The target was acyl carrier protein from Escherichia coli, whose residues carry no prefix here: MVNREIVMDYILSCLQDLVENGVEIKPDSDLVNDLGLESIKVMDLLMMLEYRFDISIPINILLDVKTPAQLMETLLPWLENK

The starting antibody Fv, numbered sequentially along its heavy (H:) and light (L:) chains, was: VH: QVQLQQSGPELVRPGASVKMSCKASGYDFTKKILHWVKQRPGQALEWIGMINLDRGRATLNQKFRGKATLNVDKSSNTAYMQLSSLTSEDSAVYYCARLRKPNNYWGQGTTLTVSS VL: DIQMTQSPASLSASVGETVTITCRASENILNLLTWYQQKQGKSPQLLVYNSNNLGEGVPSRFSGSGSGTQFSLKINSLQPEDFGGYFCQHSYNLPPTFGGGTKLEVK

Every structure and binding outcome described here came from computation, and nothing was measured in the laboratory.

The first trial introduced H:K31S in CDR-H1, and the variant was predicted to gain affinity for the target. The lysine had only grazed D54 and S56, in a target loop, whereas the serine made a backbone hydrogen bond to S56. A short side chain may have let the CDR settle against that loop more easily than a long, flexible one. This variant became the baseline, the best design so far and the parent of the next trial.

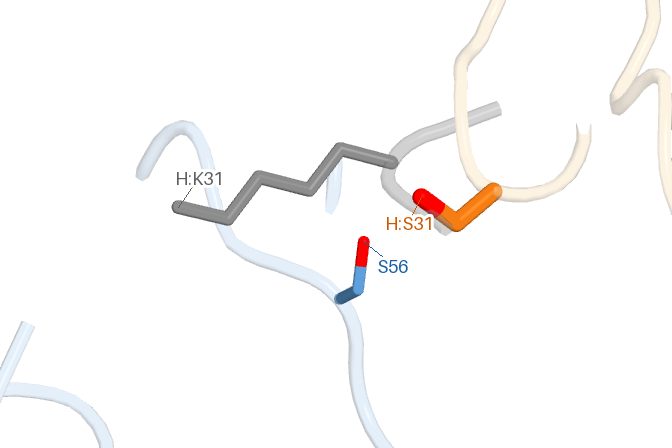
H:K31S beside target S56, with the old binder overlaid on the new pose, the old side chain in gray, the new one in orange and the target in blue. Only one of the repeated predictions is pictured each time, with dashes for its possible hydrogen bonds; the discussion ignores those that don't recur across predictions.

In the L:L94F variant, predicted recognition of the target was far poorer than in the baseline. This CDR-L3 leucine packed against M48 and Y51 on a target helix, and phenylalanine did the same, so the contacts alone did not explain the drop. Possibly the larger, rigid ring fitted badly in a space suited to leucine. L:L94 was kept.

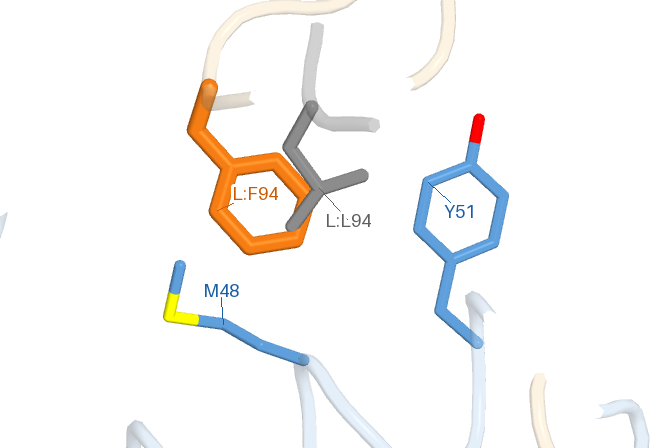
L:L94F with target M48 and Y51.

L:Y92M, also in CDR-L3, was computed to be unfavorable. The tyrosine had rested against R52, while methionine lost that contact and merely brushed Y10. An aromatic ring offers a broad face to an arginine side chain, which a slender methionine probably could not replace. The tyrosine stayed.

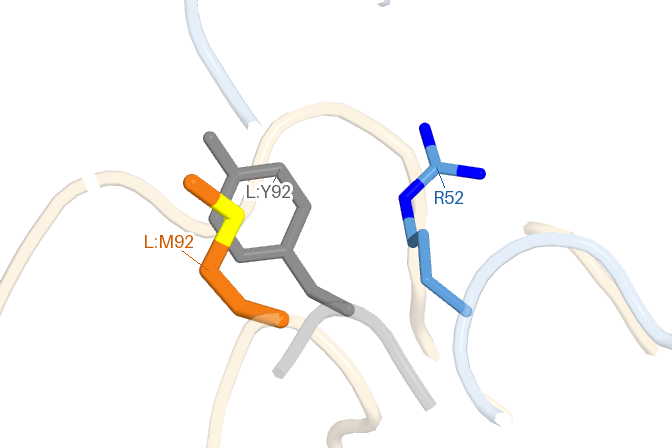
L:Y92M with target R52.

Given L:P96N, the model expected greatly diminished binding. The CDR-L3 proline packed against Y51, and asparagine kept that packing while adding a hydrogen bond to the same residue. Elsewhere, H:N52 gained a hydrogen bond to E50 and H:R57 reached M43, but H:K101 lost its backbone hydrogen bond to D54. Proline restricts the backbone, so its removal may have loosened the loop and shifted the interface at a cost the new contacts could not repay. The mutation was dropped.

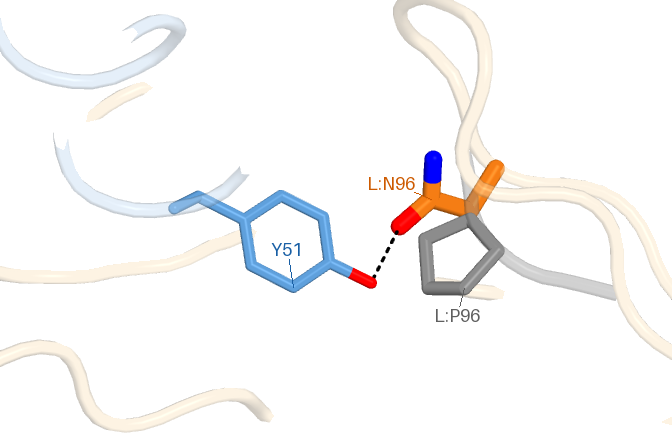
L:P96N with target Y51.

The H:R57H variant, altered in CDR-H2, was predicted to gain affinity. Arginine had packed against I40 and M47 and formed a salt bridge with D44. Histidine retained the packing, extended it to M43 and met D44 with a hydrogen bond instead. Its compact ring seemed well suited to a largely hydrophobic helix face with an acidic residue in it, even at the price of the salt bridge. H:R57H joined H:K31S in the baseline.

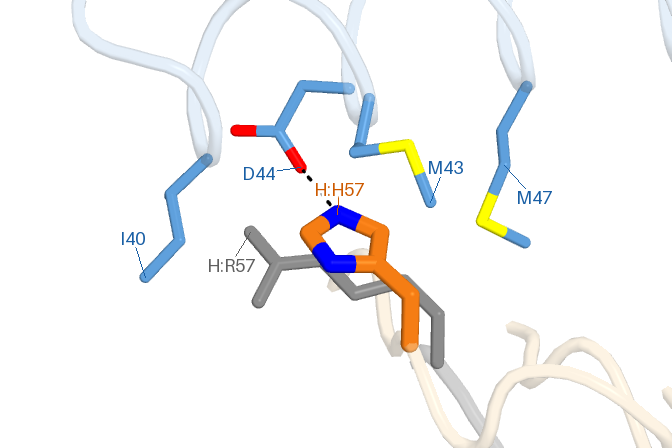
H:R57H among target I40, M43, D44 and M47.

With L:N31D, modelled recognition was about equal to that of the baseline. Neither asparagine nor aspartate made a lasting contact with the target from this CDR-L1 position, so the added negative charge apparently had little to act on. The baseline was unchanged.

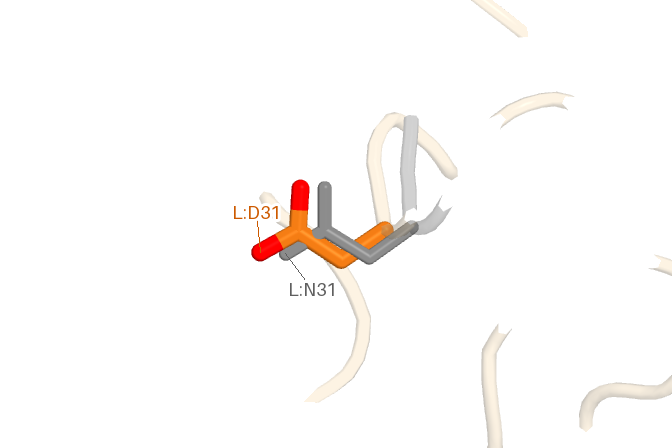
L:N31D, with no target residue near enough to be drawn.

H:I51L had essentially no predicted effect. Both isoleucine and leucine lay at the fringe of M47 from this CDR-H2 position. Moving the branch point of a hydrophobic side chain that was hardly engaged evidently mattered little, and isoleucine was retained.

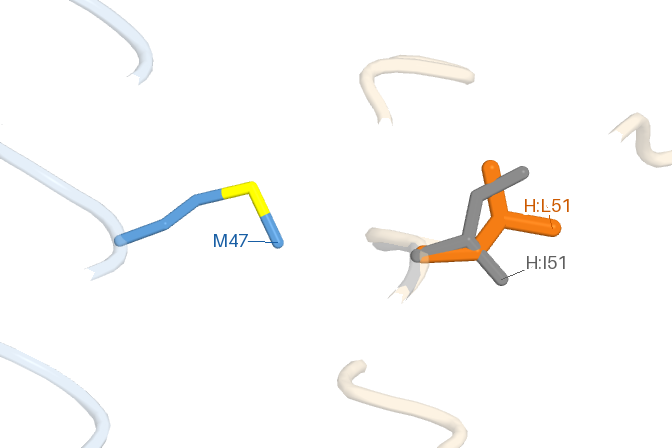
H:I51L near target M47.

For H:T59S, the model expected binding to be more or less unaltered. The CDR-H2 threonine made glancing contact with D44 and M47, and serine with M47 alone. The methyl group that distinguishes the two thus seemed to contribute little. The mutation was not carried forward.

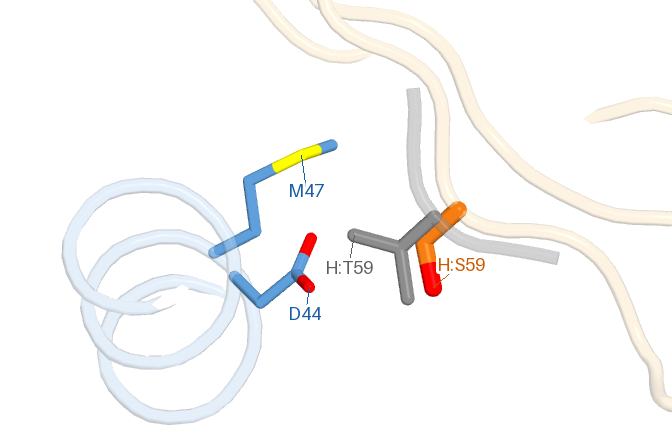
H:T59S near target D44 and M47.

The H:R100K variant was predicted to keep roughly the affinity of the baseline. This CDR-H3 arginine formed a salt bridge with D54, packed against it, and hydrogen-bonded to both its backbone and S56. Lysine preserved only the salt bridge. That so much could go with so little consequence suggested that the charge pairing was the main contribution here. Arginine remained in place.

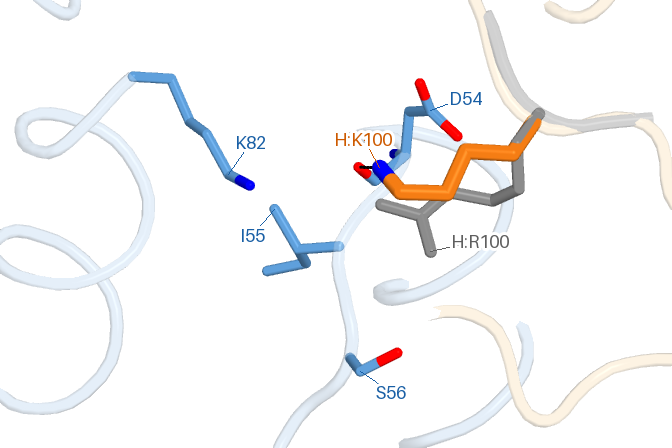
H:R100K with target D54, I55, S56 and K82.

In the L:Q89N variant, computed recognition matched that of the baseline closely. The CDR-L3 glutamine only just reached Y51, and the shorter asparagine had no persistent target contact. So marginal a contact was apparently dispensable, but removing it brought no benefit, and glutamine was kept.

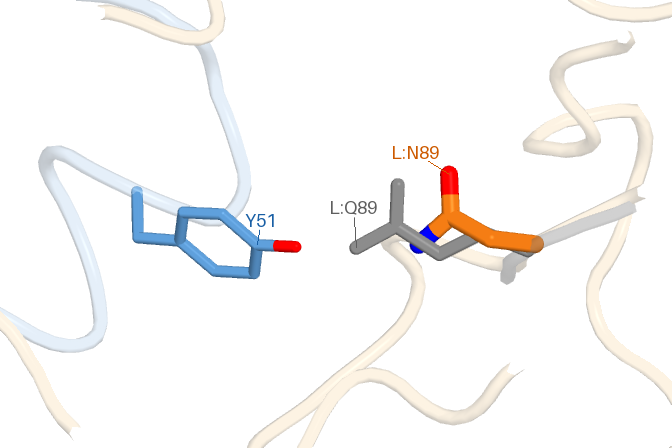
L:Q89N near target Y51.

H:N52S, in CDR-H2, was predicted to be favorable. Asparagine had packed against M47, whereas serine scarcely touched it, and over in CDR-H3, H:R100 gained packing against I55. The local contacts offered no clear explanation. One possibility is that withdrawing a polar amide from the methionine let the rest of the heavy chain seat itself better. H:N52S was added to the baseline.

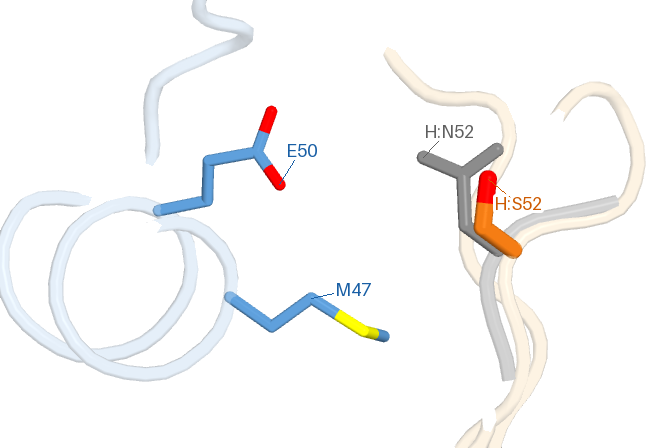
H:N52S with target M47 and E50.

Given H:R55F, the model expected little change in binding. The CDR-H2 arginine packed against M43 and formed a salt bridge with E50. Phenylalanine kept the M43 contact and exchanged the salt bridge for packing against target I59. The hydrophobic gain may have roughly offset the electrostatic loss, which would mean that this site accepted either kind of chemistry. The baseline kept its arginine.

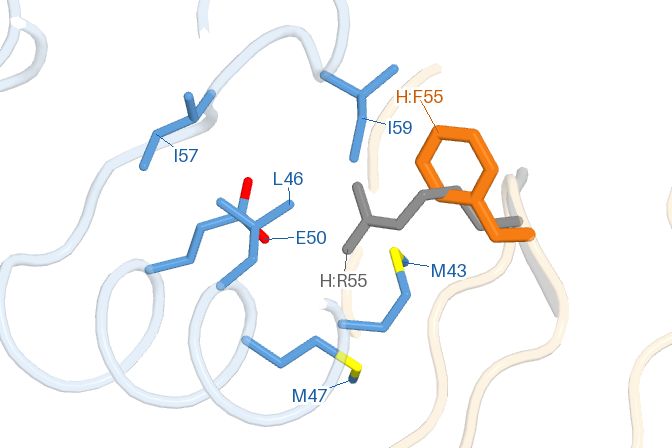
H:R55F among target M43, L46, M47, E50, I57 and I59.

The L:H90K variant was predicted to lose affinity. Histidine and lysine alike barely reached Y51 from this CDR-L3 position, and the differences appeared elsewhere: H:R100 no longer packed against I55, nor H:K101 against D54, nor L:L30 against I6. Losses spread over both chains suggested that the histidine helped support the shape of the binding site. It was left in place.

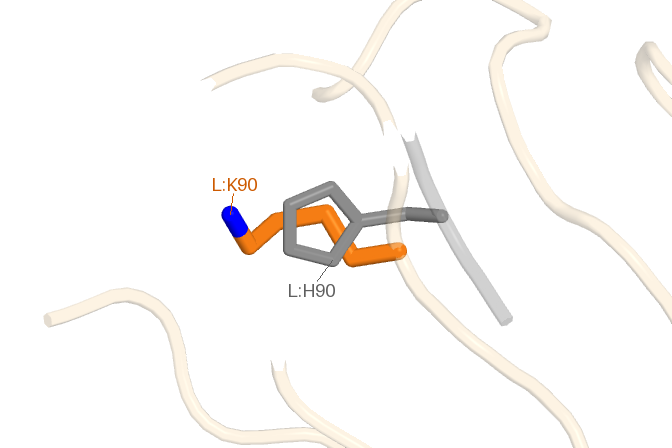
L:H90K, with no target residue within drawing range.

In the L:Y92G variant, predicted recognition was much poorer than in the baseline. By now the tyrosine both packed against R52 and made a backbone hydrogen bond to it, while glycine only skimmed R52 and Y10. H:S52 gained packing against M47 and H:T59 a hydrogen bond to D44, but H:R100 lost its packing against I55 and its hydrogen bond to S56. Together with the methionine trial, this pointed to the ring as an anchor on R52, and the flexibility of glycine may have deepened the loss. L:Y92 again stayed.

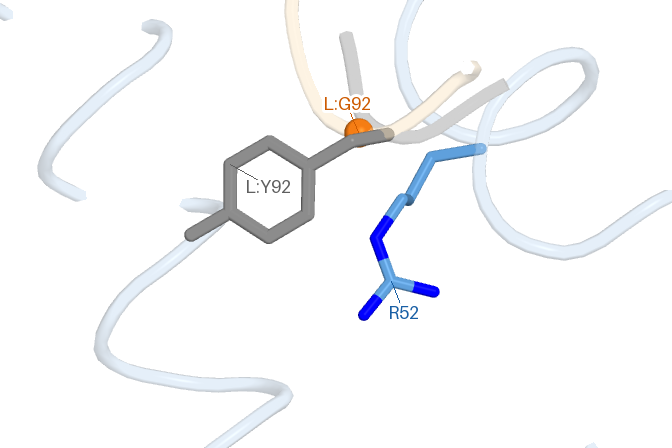
L:Y92G with target R52.

H:L99R, in CDR-H3, was computed to be unfavorable. Leucine had lain at the edge of D54, and the new arginine packed against it. However, the neighboring H:R100 lost its salt bridge, packing and backbone hydrogen bond with D54, and H:K101 came close to the like-charged target K82. The additional arginine appeared to displace an established partner of D54 without forming a salt bridge of its own. Leucine was retained.

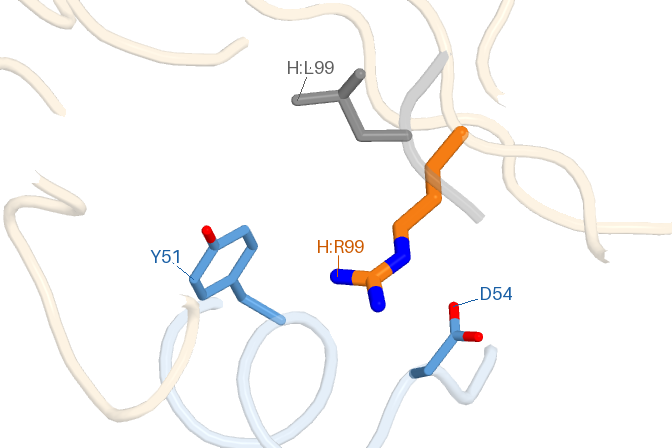
H:L99R with target Y51 and D54.

With H:I33V, the model expected binding to remain about the same. The CDR-H1 isoleucine packed against M47 and E50, and the smaller valine against M47 only. The contact with E50 therefore seemed to matter little while the hydrophobic one survived. The mutation was not adopted.

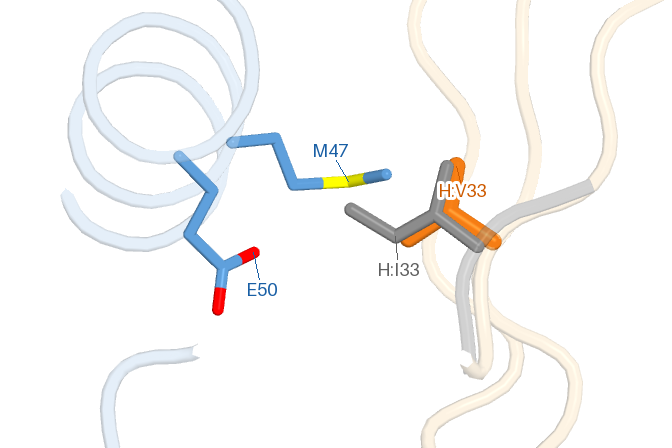
H:I33V with target M47 and E50.

The best design overall was H:K31S/H:N52S/H:R57H, with an unchanged light chain. It was predicted to bind far better than the starting antibody, and its interface was modelled with confidence.

Its sequence was: VH: QVQLQQSGPELVRPGASVKMSCKASGYDFTSKILHWVKQRPGQALEWIGMISLDRGHATLNQKFRGKATLNVDKSSNTAYMQLSSLTSEDSAVYYCARLRKPNNYWGQGTTLTVSS VL: DIQMTQSPASLSASVGETVTITCRASENILNLLTWYQQKQGKSPQLLVYNSNNLGEGVPSRFSGSGSGTQFSLKINSLQPEDFGGYFCQHSYNLPPTFGGGTKLEVK

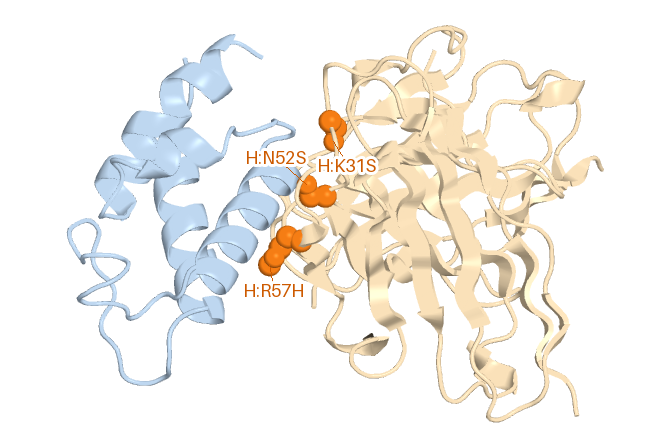
The final complex, with the target in pale blue, the binder in pale orange and the side chains that differ from the start as orange spheres.

Taken together, the predictions favored a binder that covered the helical face from I40 to R52 with well-fitted side chains and gripped the following loop through polar contacts. Target Y51 was central, surrounded by H:H35, H:M50, L:S91, L:L94 and L:P96, and hydrogen-bonded to L:Q89 in the final model. This region preferred leucine at L:94 and proline at L:96, while R52 called for the aromatic ring of L:Y92. Around M43, D44 and M47, the predictions favored histidine at H:57, able both to pack and to hydrogen-bond, and a small serine at H:52. Isoleucine or valine served at H:33, and arginine or phenylalanine at H:55. At the loop from D54 to S56, they favored serine at H:31 and a positive charge at H:100, supplied by either arginine or lysine.

The changes to avoid, according to the predictions, were a bulky ring at L:94, loss of the ring at L:92, an amide in place of the proline at L:96, and new long, basic side chains at L:90 or H:99, both of which disturbed contacts made by other residues. Conservative swaps at the margins made little difference, and an added hydrogen bond or salt bridge was a poor guide to predicted affinity unless the rest of the interface was considered with it.